# Designing a minibinder against an archaeal DUF3303 protein

A β-strand flanked by helices poses a mixed chemical problem: its backbone needs hydrogen-bond partners, while the surrounding surface mingles nonpolar patches with lysines and amides. The target presenting this site is a DUF3303 domain-containing protein from a Candidatus Lokiarchaeota archaeon.

Target sequence: MVHIEVTSWFPSLKNQEVTDKYLAILQDPGMPSTVKSLKIFTKAHRKGYQTKAYLEIEPGKLDEAFTDLAPIMALFSEIEGYSFEYGIALSIEESLAAQQ

Starting binder, 86 residues: GFQLRFFEDDDDDVWLELDLSDLDADDLREAGNAFVLQIGISAFLSMPGRGSLPEVIEEAEELLERYNSPISIEEVIELLERLLGA

Backbone model:
């Protein structure tokens, strides 16, 4: 099963703002219909926080899922100091274990 | 309710897992508190001299069960400091 991996970084001063935006998006518009599951892993480090969100995508729907995610990630990018990268993962455990 | 799980990577860094796969409308407040707890625990564990990971997770899960309203990251850190690191 293919996952979109969204790796994000944000400063400690933005913790509450990131959390509030996450909750707002989950409430409206909610998770995209192309996403079958969502798991979020968070680690603190000296520059703030790093998160890895793993979105399990319905087979054959990867392009549609990226299209659905673009406006969501644009909302997070409005937060000063927030940055992100997309990736693809076949195994969450292998991808997360290999992180440096 | 949500359970907090953790994962250690190959460098022994601890990642806290939040699973939002089965979220429904009645769970949104609890999911929000779980996300805040995830961040607060991560911040607490990054500080020197804090309690052991199992102790921090246990206290955080009790906080999640008690709160029916939004909780702030600062409140999480303060509560953990009183309970574990005072």
């Amino acid at each position: 099963m293919v996952h979109i991996e969204v790796t994000s970084w944000f400063p400690s001063l933005k913790n509450q703002e990131v959390t509030d935006k996450y909750l707002a998006i989950l409430q409206d518009p909610g998770m995209p219909s192309t996403v079958k599951s969502l798991k979020i892993f968070t680690k603190a480090h000296r520059k703030g926080y790093q998160t890895k969100a793993y979105l399990e995508i319905e087979p054959g729907k990867l392009d549609e899922a990226f299209t659905d995610l673009a406006p969501i990630m644009a909302l997070f990018s409005e937060i000063e100091g927030y940055s992100f990268e997309y990736g693809i993962a076949l195994s969450i455990e292998e991808s997360l274990a290999a992180q440096q | 309710g949500f359970q907090l799980r953790f994962f250690e990577d190959d460098d022994d860094d601890v990642w806290l897992e939040l699973d939002l796969s089965d979220l429904d409308a009645d769970d949104l407040r609890e999911a929000g508190n779980a996300f805040v707890l995830q961040i607060g625990i991560s911040a607490f564990l990054s500080m020197p001299g804090r309690g052991s990971l199992p102790e921090v997770i246990e206290e955080a899960e009790e906080l999640l069960e008690r709160y029916n309203s939004p909780i702030s990251i600062e409140e999480v850190i303060e509560l953990l400091e009183r309970l574990l690191g005072a």

Every structure and outcome here is a computer prediction, and none is measured. Each mutant is built from and compared with the reference, the best design up to that point. Replacements always refer to the binder.

Initially, binder strand 2 pairs with the target strand spanning L38 to T42. Binder helix 1 lies against target T19, Y22 and Y49, and the acidic turn between the binder's first two strands meets target K43 and A97.

## 1. E17I and S42L

With E17I and S42L, the mutant ranks lower. In the reference, binder E17 forms a salt bridge with target K39 and rests on F41, while binder S42 lies against target Y49. The replacements remove a charge and add bulk, but the mutant has no reliable pose to show which matters.

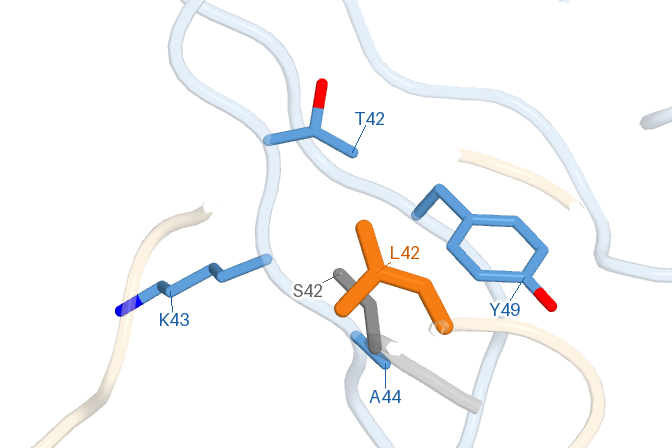
S42L beside target T42, K43, A44 and Y49, with the old side chain gray, the new one orange and target residues blue. Each close-up shows one of several predicted models, with close polar atoms joined by dashes; a bond that most other predictions lack is treated as absent in the text.

## 2. I39M and E65D

Predicted affinity increases with I39M and E65D, making this mutant the reference. In helix 1, I39 touches target N15 and Y49; M39 reaches F10, T42 and Y49 and makes a backbone hydrogen bond with Y49. Position 65, in helix 2, has no lasting target contact either way. Methionine's flexible reach is a plausible explanation, though it is not tested alone.

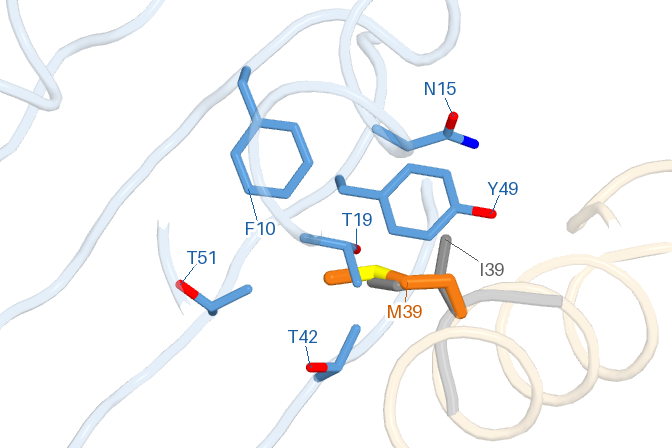
I39M among target F10, N15, T42 and Y49.

## 3. E17Q

E17Q alone ranks lower, and its placement is uncertain. In the current reference, E17 lies on target F41 without a steady salt bridge. Glutamine keeps the shape but drops the charge, suggesting that attraction to nearby target K39 still matters.

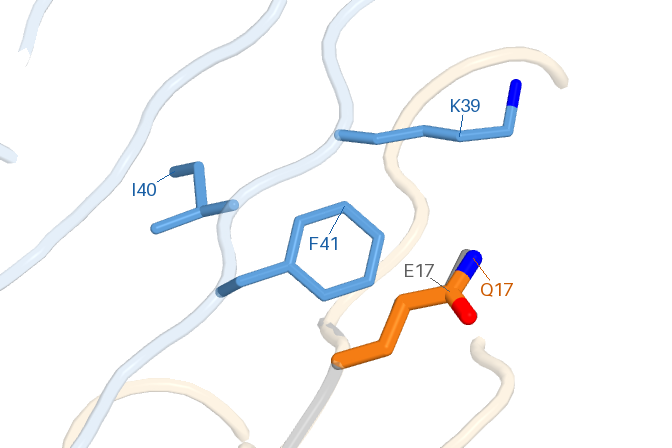
E17Q next to target K39, I40 and F41.

## 4. D10M and L18I

D10M with L18I sharply decreases predicted affinity, leaving no dependable pose. Both original residues form backbone hydrogen bonds, loop D10 with target A97 and strand L18 with target I40. Either replacement could disturb the local shape supporting those bonds.

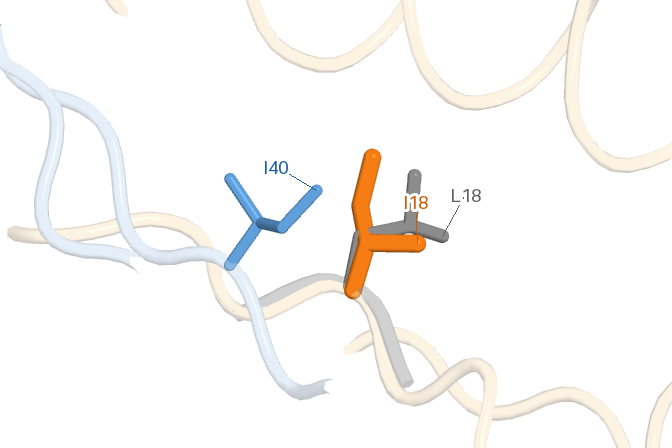
L18I beside target I40.

## 5. L20I and S46N

The mutant carrying L20I and S46N ranks lower. Loop residue 20 keeps its backbone hydrogen bond with target L38 but stops packing against it, perhaps because isoleucine branches closer to the backbone. Helix residue 46 touches target A44 before and after.

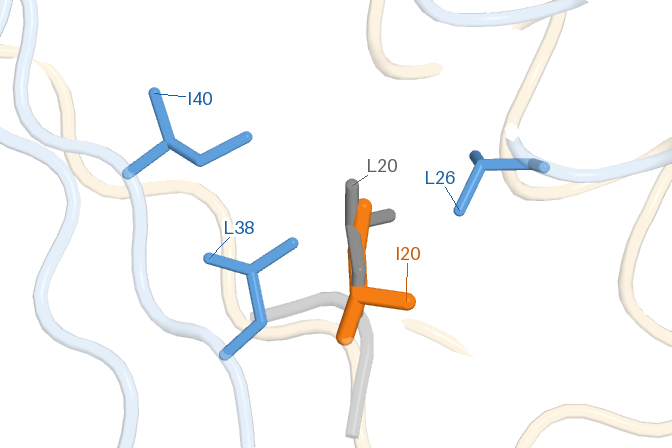
L20I near target L26, L38 and I40.

## 6. E17S and A43S

Together, E17S and A43S rank far lower, and the complex cannot be modelled with confidence. Serine at 17 lacks the charge and length of the glutamate lying over target F41. Binder A43 only grazes target A44 and Y49, so position 17 is the likelier cause.

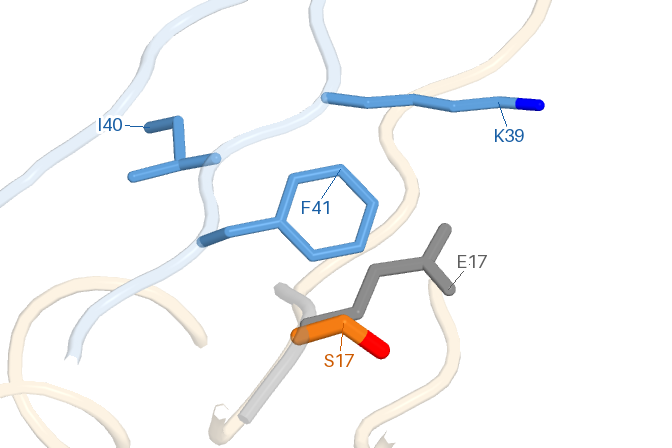
E17S next to target K39, I40 and F41.

## 7. D9P and F35H

Predicted affinity decreases steeply with D9P and F35H, and no clear pose emerges. Binder D9 forms a salt bridge with target K43, which proline cannot do. Binder F35 nestles against target T19, Y22 and I40, a largely nonpolar patch probably ill suited to histidine.

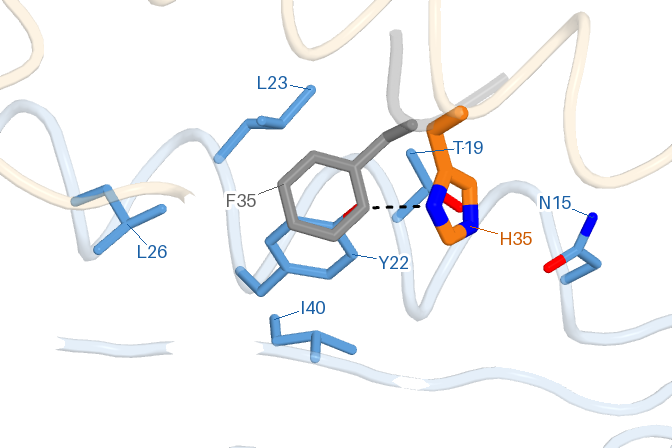
F35H among target T19, Y22, L23 and I40.

## 8. L16R and E17I

L16R combined with E17I ranks much lower, with an unresolved binding mode. Binder L16 pairs with the backbone of target T42, and E17 covers target F41. Adding a positive charge and removing a negative one may be unfavorable opposite a lysine-bearing strand.

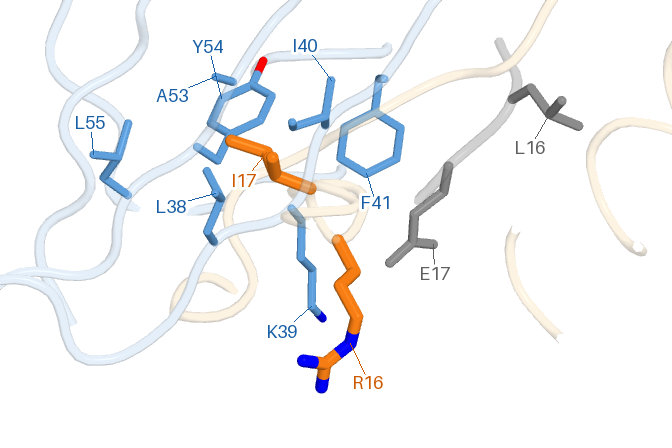
L16R and E17I, with the mutant laid onto the earlier design's pose, near target L38, K39, I40 and F41.

## 9. L18Y

On its own, L18Y causes a large decrease in predicted affinity. L18 bonds to target I40 through its backbone, and the mutant gives no trustworthy pose. The larger ring may crowd the binder's core or the strand pairing.

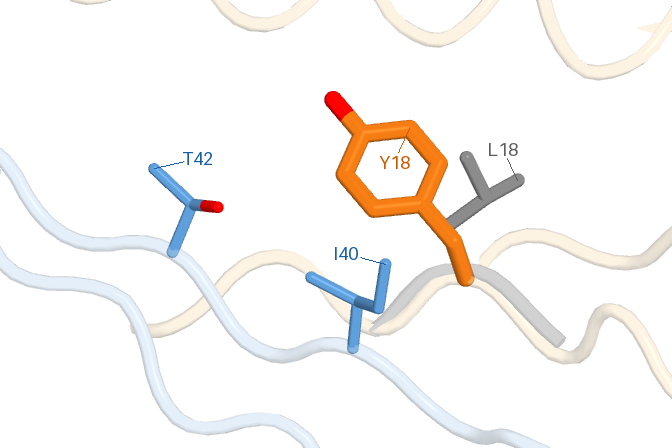
L18Y beside target I40 and T42.

## 10. L28R and Q38N

The L28R and Q38N mutant ranks far lower and is not placed reliably. In helix 1, L28 touches target Q27, while Q38 hydrogen-bonds to target T42 and the I40 backbone. Asparagine may be too short for those bonds, although the new arginine could also contribute.

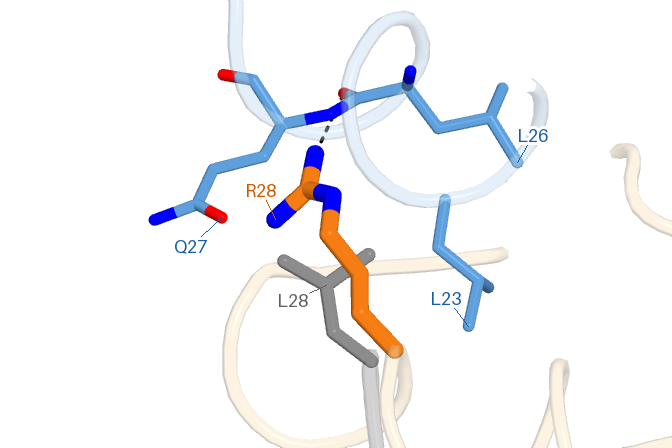
L28R near target L23, L26 and Q27.

## 11. D11N and I73A

With D11N and I73A, predicted affinity decreases. Loop residue 11 trades a hydrogen bond with target Q100 for one with the Q99 backbone. In helix 3, alanine only brushes target N15, where isoleucine sits snugly. Binder M39 also shifts from target T42 toward N15. Lost charge and lost packing are both possible causes.

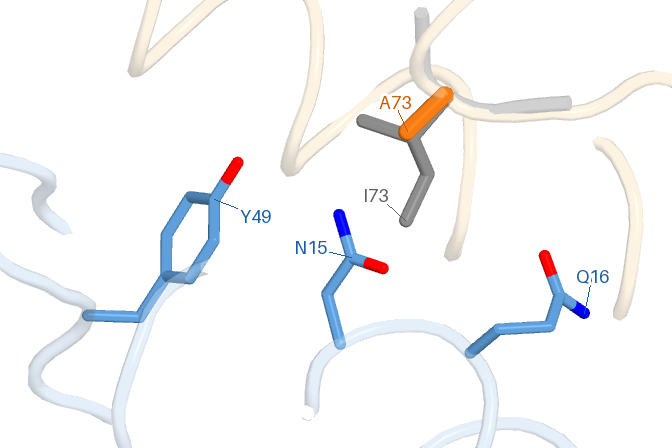
I73A near target N15, Q16 and Y49.

## 12. D19N and S42I

D19N plus S42I ranks lower. Binder residue 19 still touches target K39, but without a complementary charge. Binder I42 lies against target T42 and Y49 and cannot make serine's hydrogen bond to the T42 backbone. New bonds to target Q16 and D20 appear elsewhere, but the binder loses its D9 salt bridge and its D10 backbone bond.

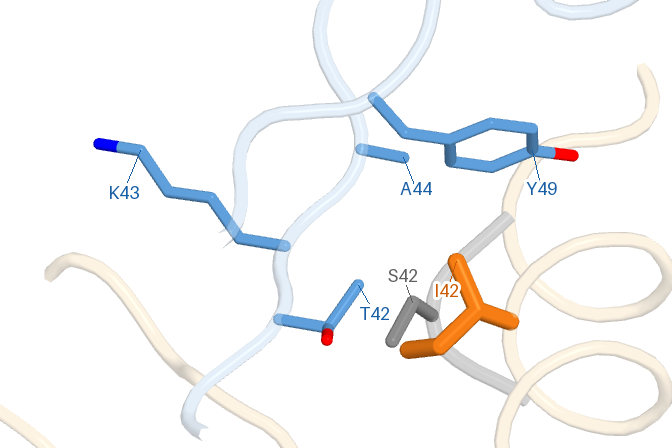
S42I beside target T42, K43, A44 and Y49.

## 13. D9Q and G32A

A large decrease in predicted affinity follows D9Q and G32A, and the pose becomes uncertain. Neutral glutamine cannot reproduce the D9 salt bridge with target K43. Binder G32 lies just at the edge of target L23, where an added methyl group might also interfere.

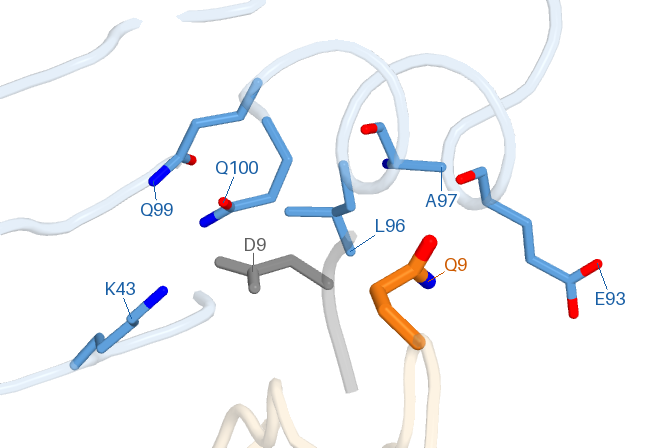
D9Q near target K43, A97 and Q99.

## 14. D11S

The single replacement D11S ranks lower. Aspartate hydrogen-bonds to target Q100, whereas serine finds no stable partner. Since the mutant containing D11N also ranks lower, this loop position appears to favor a carboxylate.

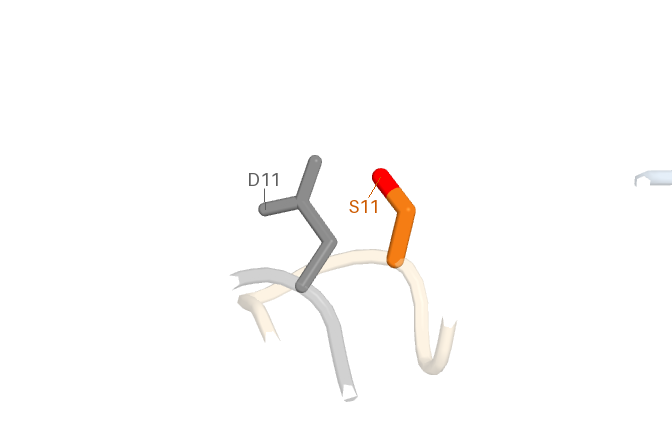
D11S, with the old binder laid onto the new pose and no target residue close enough to draw.

## 15. L16V

L16V ranks higher and becomes the reference. The backbone hydrogen bond to target T42 persists, while binder F35 gains contact with target L26 and M39 leaves target T42. These contacts do not clearly explain the gain; valine's preference for β-strands may help.

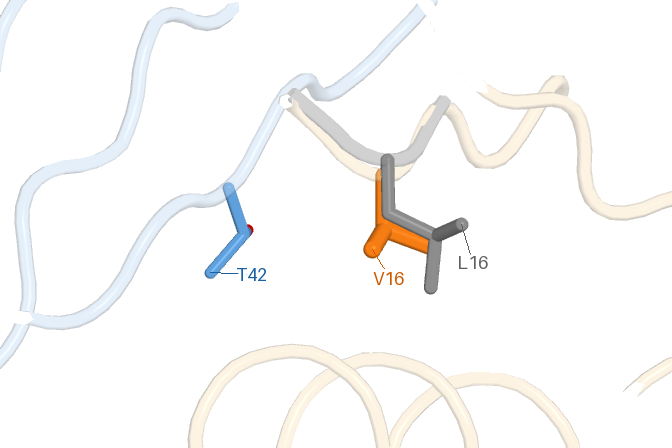
L16V beside target T42.

## 16. D9W and L20Y

Predicted affinity decreases greatly with D9W and L20Y. Binder Y20 retains leucine's contacts and adds target Y22. W9, however, gives up the salt bridge to target K43 and the contacts with A97 and Q99. Binder F7 and D10 also lose their hold on the target's C-terminal helix, which probably outweighs the added packing.

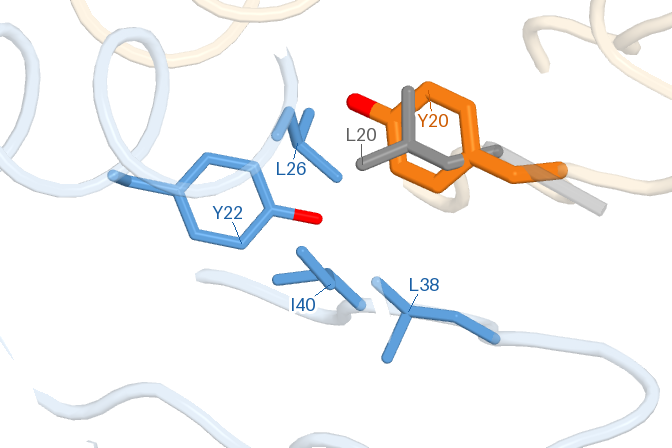
L20Y among target Y22, L26, L38 and I40.

## 17. V36H and S42A

V36H with S42A increases predicted affinity, and both enter the reference. In helix 1, V36 scarcely reaches target Q16, whereas histidine packs against it and forms a hydrogen bond. Binder A42 gives up serine's hydrogen bond but fits against target T42 and K43. Either replacement, or both, could account for the gain.

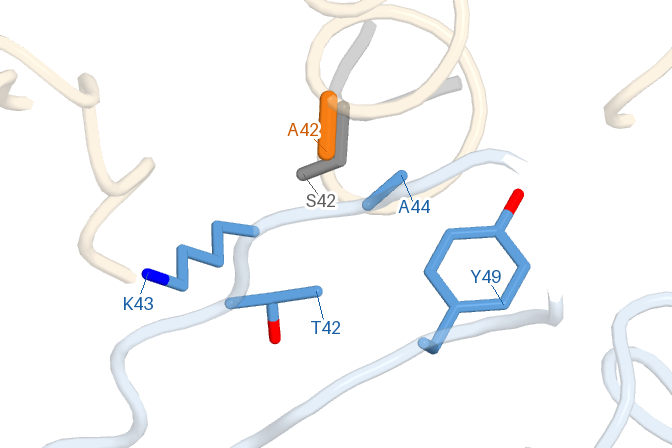
S42A beside target T42, K43, A44 and Y49.

## 18. E8K and E17V

The pair E8K and E17V ranks far lower. Binder residue 8 has no persistent target contact in either form, and V17 still touches target F41. Yet binder D9 loses both target K43 and A97. Making the binder less negative may weaken its attraction to the target's lysines.

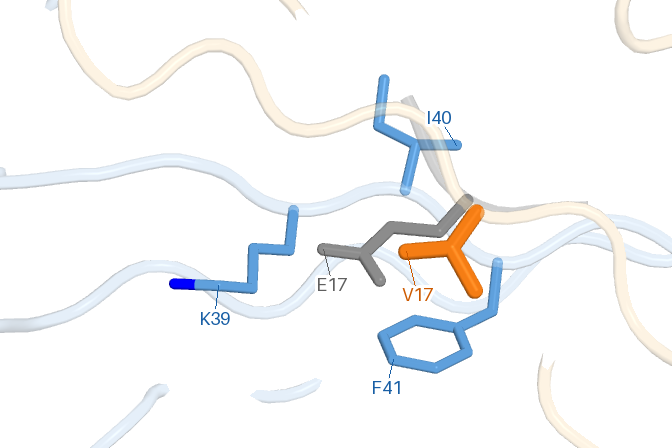
E17V next to target K39, I40 and F41.

## 19. L18I and A42V

L18I with A42V ranks much lower. Binder I18 keeps the backbone bond to target I40, and V42 extends alanine's contacts to target A44 and Y49, while binder F35 loses target L26. The contacts offer no clear explanation. Valine is less suited to a helix than alanine, but the earlier mutant containing L18I also ranks far lower.

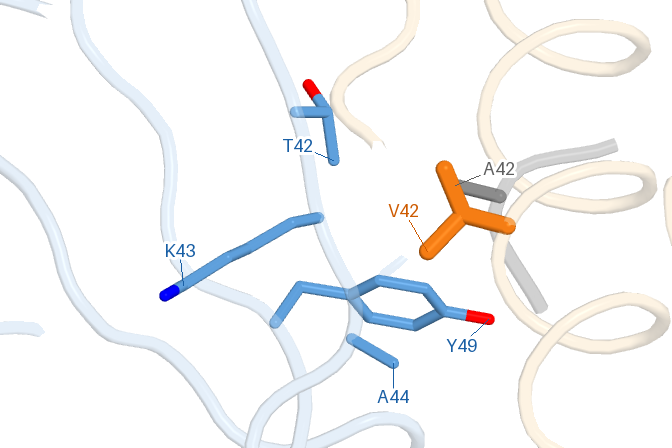
A42V beside target T42, K43, A44 and Y49.

## The final design

The best design is mutant 17, carrying L16V, V36H, I39M, S42A and E65D. It ranks far higher than the start, and its interface is predicted with confidence.

Final sequence: GFQLRFFEDDDDDVWVELDLSDLDADDLREAGNAFHLQMGIAAFLSMPGRGSLPEVIEEAEELLDRYNSPISIEEVIELLERLLGA

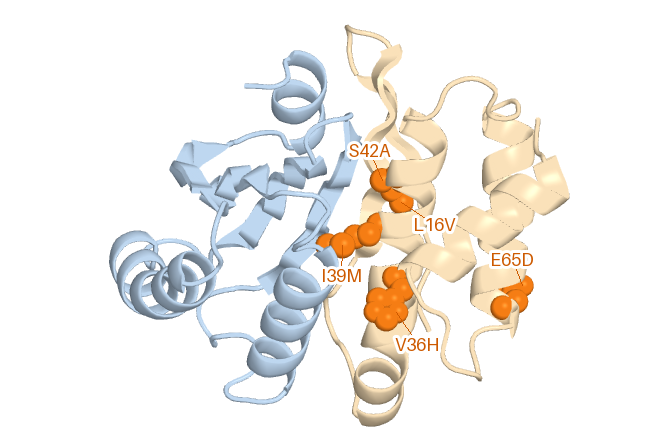
The final complex, with the target pale blue, the binder pale orange and side chains that differ from the start as orange spheres.

## What the predictions favor

The interface rests on backbone pairing of binder residues 16, 18 and 20 with target T42, I40 and L38. The predictions favor valine at 16 and leucine at 18 and 20. Binder W15 covers target F41 and K43, and F7 meets target L96 and A97, though neither is varied here.

Acidic side chains are preferred along this face: binder D9 and D13 pair with target K43, E17 and D19 lie near K39, and D11 reaches the C-terminal glutamines. Every mutant that replaces D9, D11 or E17 ranks lower, although only D11S and E17Q are tested alone.

In helix 1, the favored combination is aromatic F35 against target Y22 and I40, hydrogen-bonding H36 and Q38, flexible M39 near target F10 and Y49, and a small residue at 42. The predictions argue against removing the acidic charges, placing tyrosine at 18 and, less certainly, putting larger nonpolar side chains at 42.